Student: The target is a DUF6314 domain-containing protein from Rhodobacterales.

Target sequence: MPELQDFEGAWRLTRRIDDRLTGQVLRLTGRAVFAPDGSAPAAGLVYDETGQLEIPGRPPAVATRRYLWRARQRGGAEEIEVLFEDGRFFHALGPGARPGARHDCAPDLYRVRYDFSAWPCWSSRWDVRGPRKNYAMESSYRPES

Starting binder: MKDEILKVFKVFYPDGYYLVVIYRDENGQRFAKVYLYYFETGKMELEWSLIDVDIETILTLIR

The predicted pose of the binder on its target:
């Protein structure tokens, strides 16, 4: 797993969402930026993404998302804690090239696997299930320059 | 810094609803926030944050 500060900067983002409830595939092409969190002057980054979402049968839409990324120590190893933009805990990345995590927000269950084995290119895969959700979301990141 | 609410509506399902908030920011840019609320837990989570999107597209995403 990279250190938190290795993420700082701009990334080209591509994403595929397989929505198993509707059978539709959504695609997003865009940009993710990790920038220092001015309100958290130690090791904190703000993740901001913006992308063009391709929706079958509709005009493209611009979609955005924000998270907070923080370093933490757990059991003598550095982890990366990912928070929603309001500061609530979302999940954490443990050590290794392919960390996995869960976000249990009953009745929804979110599972993620990251892959840093081809750094500086990296990816994430979310599998999400709930009463109104059944989708897989795969995101790929590469340095902008 | 003053957001103007343009429209707020709910789309109901047996187990909860989507809350859709359409607003304009101080620069005139239109945003839509789409939240999912479950009756049983009372939890609400942001599902989509979209820029300058029409309602029919939102309805397609949450159907």
């Amino acid at each position: 797993m990279p250190e938190l500060q290795d993420f700082e900067g701009a990334w080209r983002l591509t994403r595929r969402i397989d929505d198993r409830l509707t059978g539709q595939v959504l695609r997003l092409t865009g940009r993710a930026v990790f920038a220092p969190d001015g309100s958290a002057p130690a090791a904190g980054l703000v993740y901001d993404e913006t992308g063009q979402l391709e929706i079958p049968g509709r005009p493209p839409a611009v979609a955005t998302r924000r998270y907070l990324w923080r370093a933490r120590q757990r059991g003598g190893a550095e982890e990366i804690e990912v928070l929603f933009e309001d500061g609530r805990f979302f999940h954490a990345l443990g050590p290794g090239a392919r960390p996995g995590a869960r976000h249990d927000c009953a009745p929804d269950l979110y599972r993620v696997r990251y892959d840093f084995s081809a750094w500086p290119c990296w990816s994430s895969r979310w599998d999400v299930r709930g009463p109104r959700k059944n989708y897989a979301m795969e995101s790929s990141y590469r340095p902008e320059s | 810094m003053k957001d103007e609410i343009l429209k707020v509506f709910k789309v109901f399902y047996p187990d909860g609803y989507y809350l859709v908030v359409i607003y304009r920011d101080e620069n005139g840019q239109r945003f839509a926030k789409v939240y999912l609320y479950y009756f049983e837990t009372g939890k609400m989570e942001l599902e989509w944050s979209l820029i300058d999107v029409d309602i029919e597209t939102i309805l397609t995403l949450i159907r």

Tutor: Every structure and binding effect here is computed rather than measured.

Student: The first mutant combines D15T, E47D and L61M. Binder D15 grazes target P131 and R132, E47 forms a salt bridge with target K133, and L61 rests against target L53 and I55. What's the effect on binding?

Tutor: Negative, as predicted, so the starting design remains our reference. D47 keeps the salt bridge and T15 still only grazes, but M61 loses target L53. Poorer hydrophobic packing may be responsible, though the changes can't be separated.

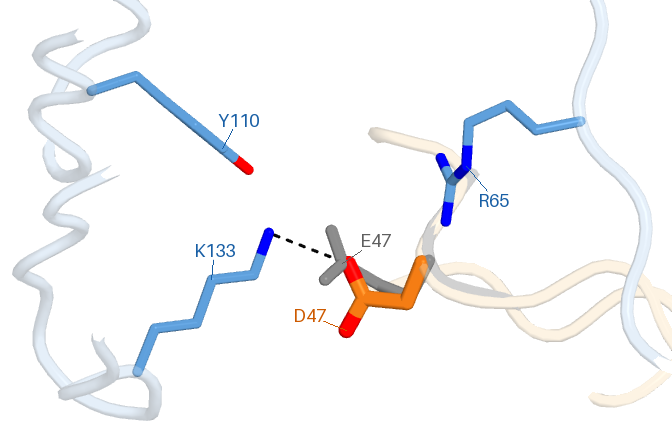
Binder E47D near target R65, Y110 and K133, with the old side chain gray, the new one orange and target residues blue. In every panel, a dashed line is a polar contact in that particular model; only those that persist from model to model count as bonds in the text.

Student: Binder K10 has no lasting target contact. What does K10R do to affinity?

Tutor: Nothing meaningful is predicted. Arginine keeps the charge and makes no lasting contact either. The reference stands.

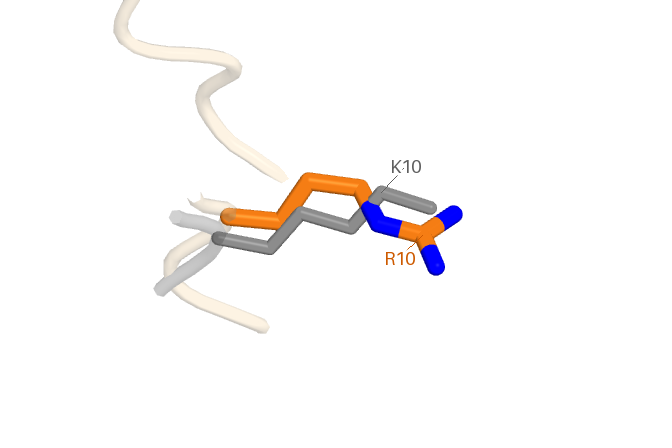
Binder K10R, with no target residue close enough to draw.

Student: Binder Y13 lies against target R132, E47 pairs with target K133, and I51 makes a backbone hydrogen bond with target V62 while touching V62 and T64. Could Y13M, E47Q and I51S cost some grip?

Tutor: Yes, the predicted grip loosens sharply. Q47 and S51 have no stable contacts, and M13 leaves target R132. Disrupting the pairing between binder and target strands may contribute, but no change is isolated.

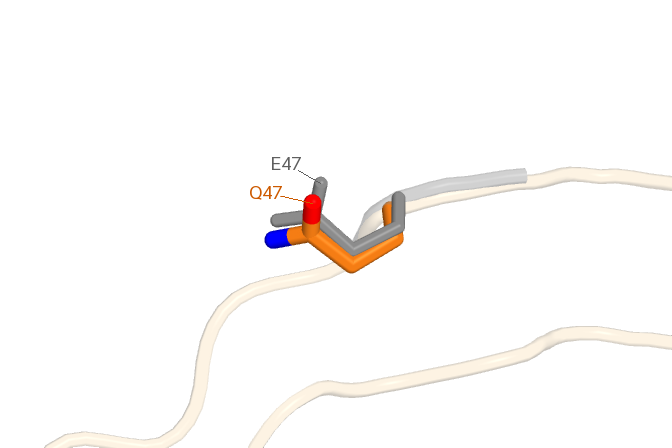
Binder E47Q, with the old binder laid onto the new pose and no target residue in range.

Student: Binder T41 touches target A106, K43 brushes target C105 and A106, and L46 has no regular partner. Are T41M, K43V and L46Y worth it?

Tutor: Probably not; binding is predicted to fall steeply. The mutant can't be placed reliably on the target, so contacts offer no explanation.

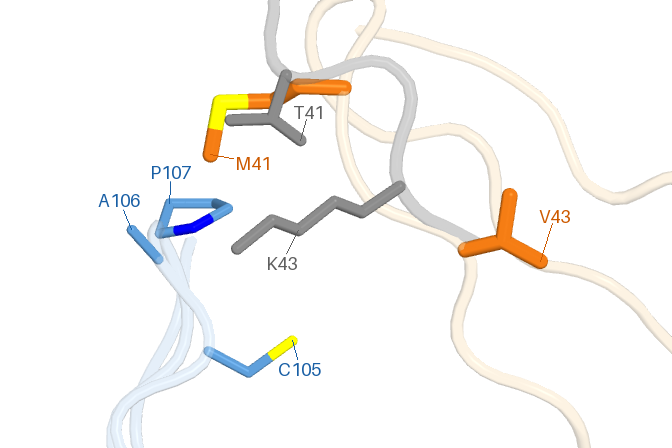
Binder T41M and K43V, laid onto the earlier pose beside target C105, A106 and P107.

Student: Is binding lower or higher after E47N, which replaces the binder's salt bridge partner for target K133?

Tutor: Neither; the prediction is essentially the same, and the reference stays. N47 hydrogen-bonds to target K133 and, through its backbone, to target R65. A neutral polar group seems sufficient here.

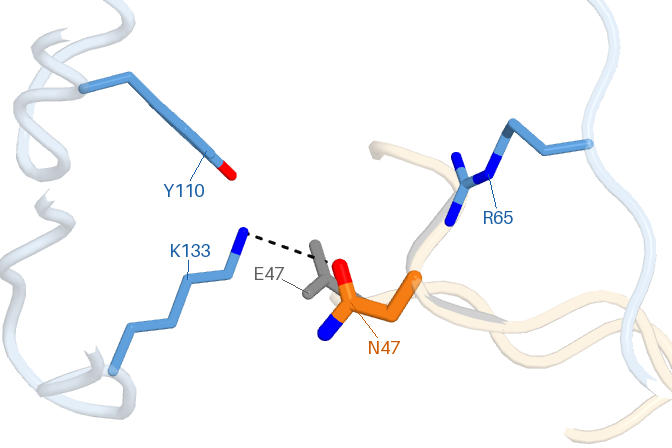
Binder E47N beside target R65, Y110 and K133.

Student: Binder D15, in a loop, only skims target P131 and R132. What's the effect of D15E?

Tutor: Positive, by prediction, and this becomes the reference. E15 settles against target P131, probably because its extra methylene supplies the reach. Binder I62 also gains a backbone hydrogen bond to target R132, and binder Y38 packs against that arginine.

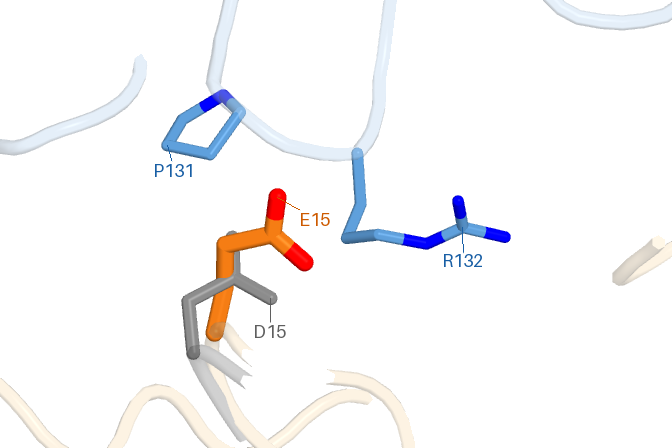
Binder D15E beside target P131 and R132.

Student: Binder D54, in the loop before the helix, forms a salt bridge with target R58. What does D54P do to affinity?

Tutor: It lowers predicted affinity greatly. P54 holds no target contact, and the binder shifts position. Proline removes the charge and constrains the backbone, and either could matter.

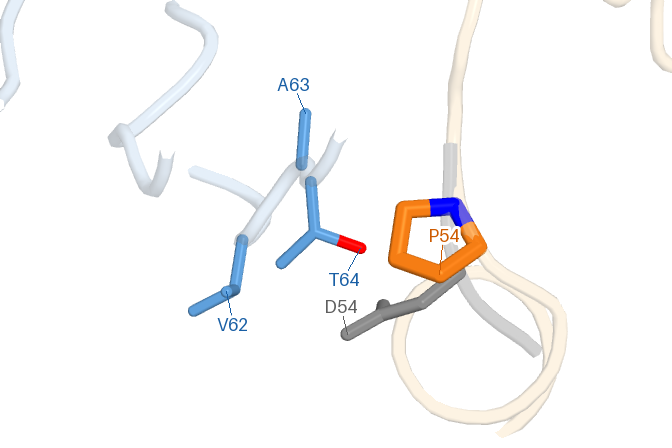
Binder D54P near target V62, A63 and T64, with the old binder laid onto the new pose.

Student: Binder Y38 touches target P107, D108, P131 and R132, hydrogen-bonding to D108 and the R132 backbone. Binder E40 brushes target P107, and E47 pairs with target K133. Could Y38E, E40A and E47D cost grip?

Tutor: Yes, a great deal of predicted grip, and no dependable bound structure emerges. I suspect Y38E, which removes a well-connected ring and could put negative charge beside target D108, but the other changes may contribute.

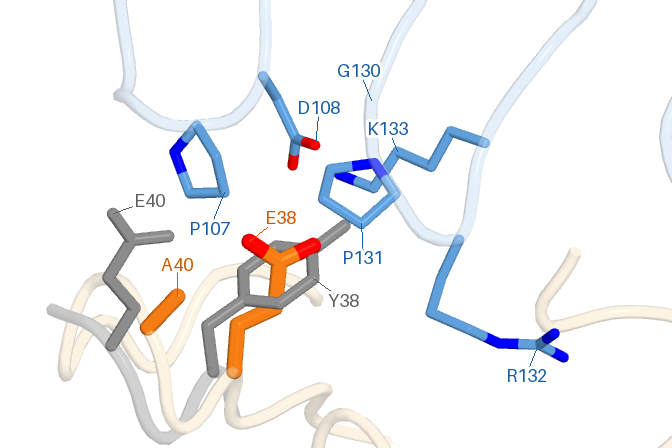
Binder Y38E and E40A, laid onto the earlier pose near target P107, D108 and G130 through K133.

Student: Binder T41 now only lightly touches target A106 and P107. Is T41V worth it?

Tutor: Not for binding; no change is expected, so we leave it out. Valine, similar in shape but nonpolar, sits more snugly against both, apparently without net benefit.

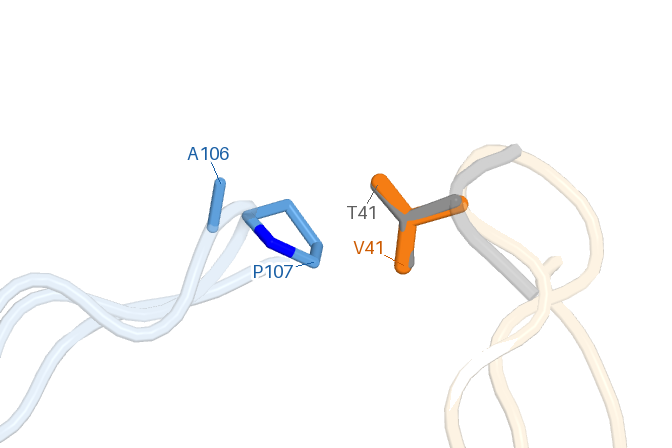
Binder T41V beside target A106 and P107.

Student: Binder E15 rests on target P131. Is binding lower or higher after E15Q?

Tutor: Essentially the same in the model, so E15 stays. Q15 touches target P131 and R132 and hydrogen-bonds to the P131 backbone. This suggests that length matters more than charge here.

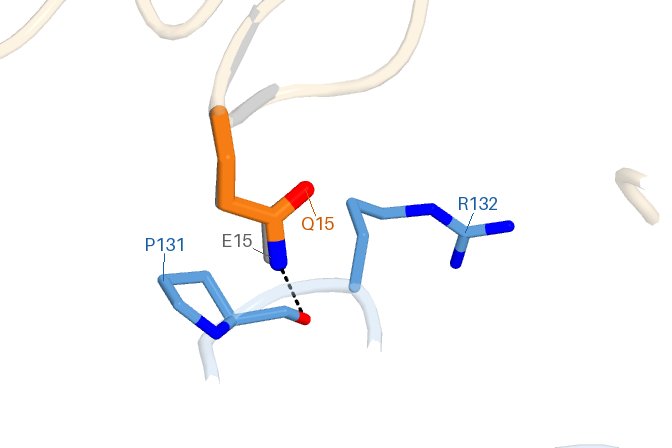
Binder E15Q beside target P131 and R132.

Student: Binder Y18 grazes target R132, and the I62 backbone hydrogen-bonds to it. Binder S49 bonds to target T64 through both backbone and side chain. What's the effect of Y18A, S49L and I62V?

Tutor: Strongly negative, the prediction says. L49 keeps only the backbone bond. Target R132 loses its hydrogen bonds with binder positions 38 and 62, and its contacts with positions 18 and 36. That unravelling may explain the drop, though no single change can be blamed.

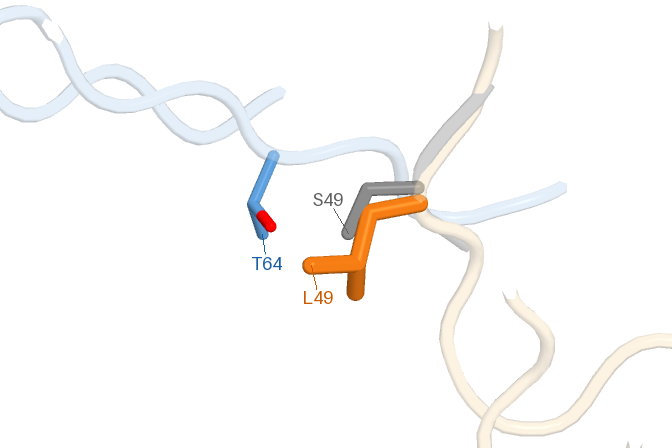
Binder S49L beside target T64.

Student: Binder K43 makes only glancing contact with target C105 and A106. What does K43Y do to affinity?

Tutor: Predicted affinity holds steady, as does the reference. Y43 lies against target C105 and hydrogen-bonds to target R88, but binder E45 loses its salt bridge to R88. Gains and losses may cancel.

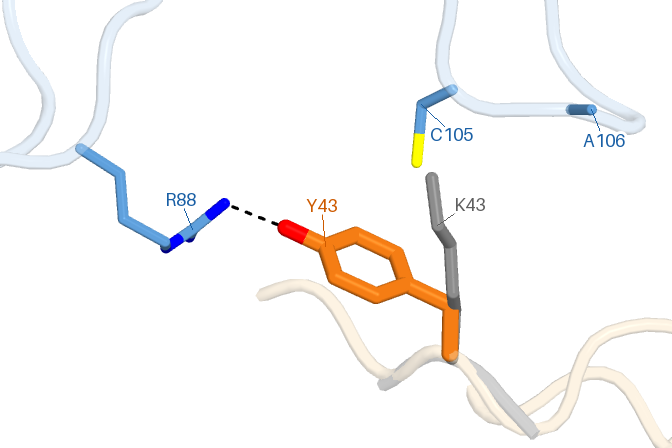
Binder K43Y beside target R88, C105 and A106.

Student: Binder F31 has no lasting target contact, K43 skims target C105 and A106, and S49 bonds twice to target T64. Could F31Y, K43N and S49T cost grip?

Tutor: No, the predicted grip tightens, and all three join the reference. N43 packs against target C105 and hydrogen-bonds to the target A106 backbone, as binder T41 now does too. Binder E45 gains a hydrogen bond to target H103. Y31 finds no partner, and T49 keeps just the backbone bond. A compact amide plausibly suits this target loop, but the credit belongs to the set.

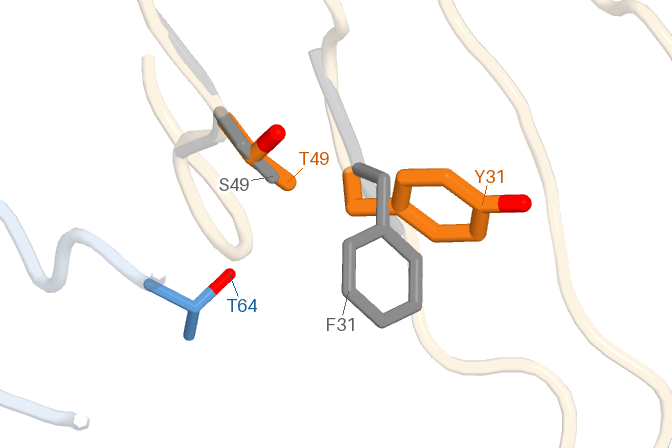
Binder S49T and F31Y, with target T64.

Student: Binder Y13 leans on target R132, and L46 grazes target E85. Binder E45 pairs with target R88, hydrogen-bonds to target H103 and touches target C105. Are Y13N, E45H and L46M worth it?

Tutor: Probably not; binding is predicted to fall. H45 trades those partners for target Y110, and M46 only brushes target R65. N13 still touches target R132, but binder Y38 and I62 lose their hydrogen bonds there. Losses at either site could be responsible.

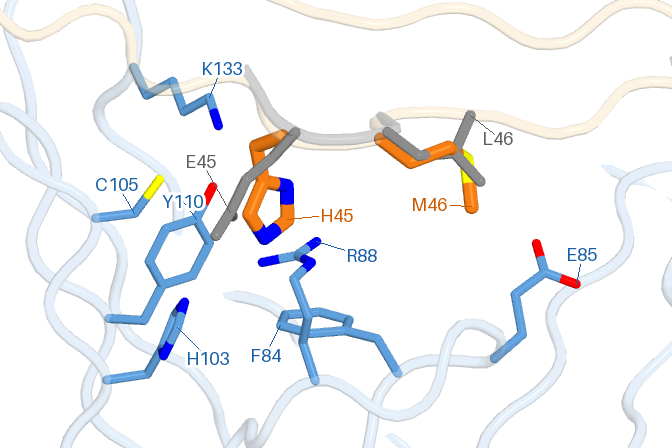
Binder E45H and L46M among target F84, E85, R88, H103, C105, Y110 and K133.

Student: Binder N43 touches target C105 and bonds to the target A106 backbone. Is binding lower or higher after N43W?

Tutor: Lower, by prediction. W43 lies against target R88 and C105, but the A106 bond goes, as does binder E45's bond to target H103. Added bulk seems a poor substitute for those polar contacts.

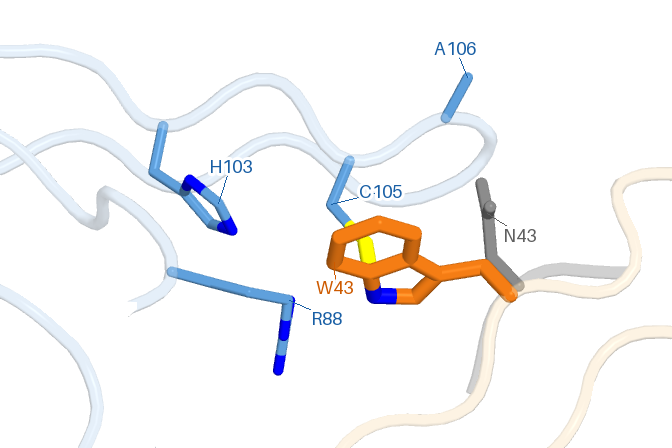
Binder N43W beside target R88, H103, C105 and A106.

Student: Binder I51 pairs backbones with target V62 and touches target V62 and T64. What's the effect of I51E?

Tutor: Neutral, as computed, so I51 stays. E51 loses target T64 but keeps both interactions with V62. The backbone pairing probably matters more than having a hydrophobic side chain.

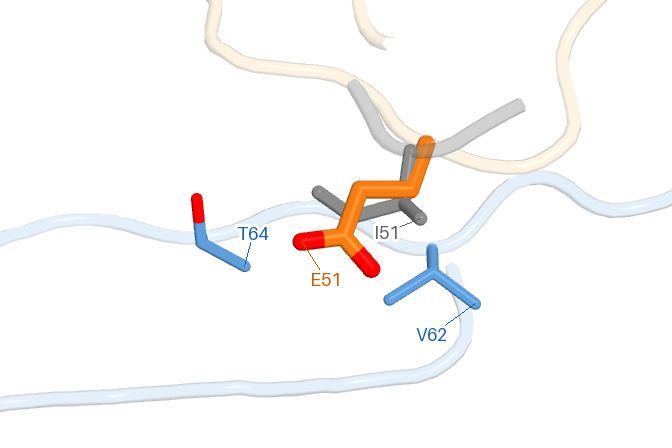
Binder I51E beside target V62 and T64.

Student: Binder N43 engages target C105 and A106, E45 engages target R88, H103 and C105, and the R63 backbone bonds to target R132. What do N43W, E45Q and R63D do to affinity?

Tutor: They lower predicted affinity sharply. W43 only grazes target R88, Q45 moves to target F84, and D63 scarcely reaches target R132. The drop is larger than with N43W alone, so the other changes probably add harm, together or singly.

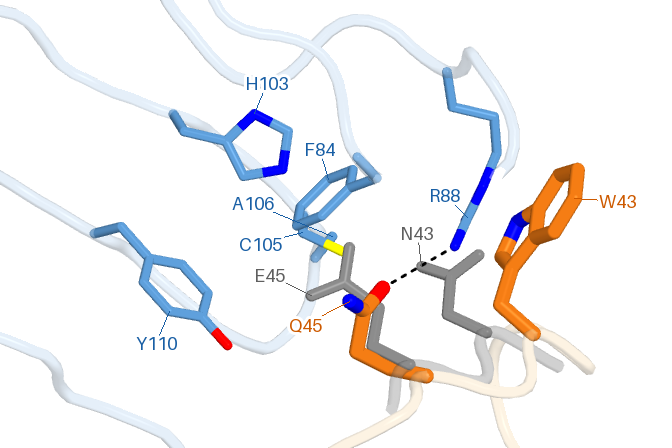
Binder E45Q and N43W among target F84, R88, H103, C105, A106 and Y110.

Student: Which design is best overall?

Tutor: The one carrying D15E, F31Y, K43N and S49T. It is predicted to bind far better than the start, with a confidently modelled interface.

Final binder: MKDEILKVFKVFYPEGYYLVVIYRDENGQRYAKVYLYYFETGNMELEWTLIDVDIETILTLIR

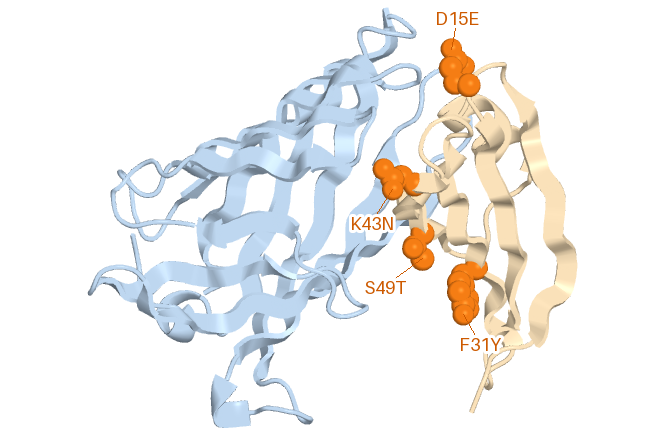
The final complex, with the target pale blue, the binder pale orange and side chains that differ from the start as orange spheres.

Student: So what does this target want?

Tutor: The predictions favor a binder strand whose positions 49 and 51 pair backbones with target T64 and V62. Nearby, hydrophobic binder W48, L50 and L61 cover target L26, L53, I55 and A63, and acidic D54 meets target R58.

Around the target's loops, they favor glutamate or glutamine at binder 15 for reach to target P131, and tyrosine at 38 against target P107, D108 and R132. They also favor asparagine at 43 for the target A106 backbone, with glutamate at 45 beside target R88 and H103. Evidence for 38 and 45 comes only from combined changes. Binder 47 accepts glutamate or asparagine opposite target K133, and 10, 41 and 51 each tolerate the single change tried.

They disfavor proline at binder 54, tryptophan at 43, and combinations that strip contacts from target R132 or break the strand pairing.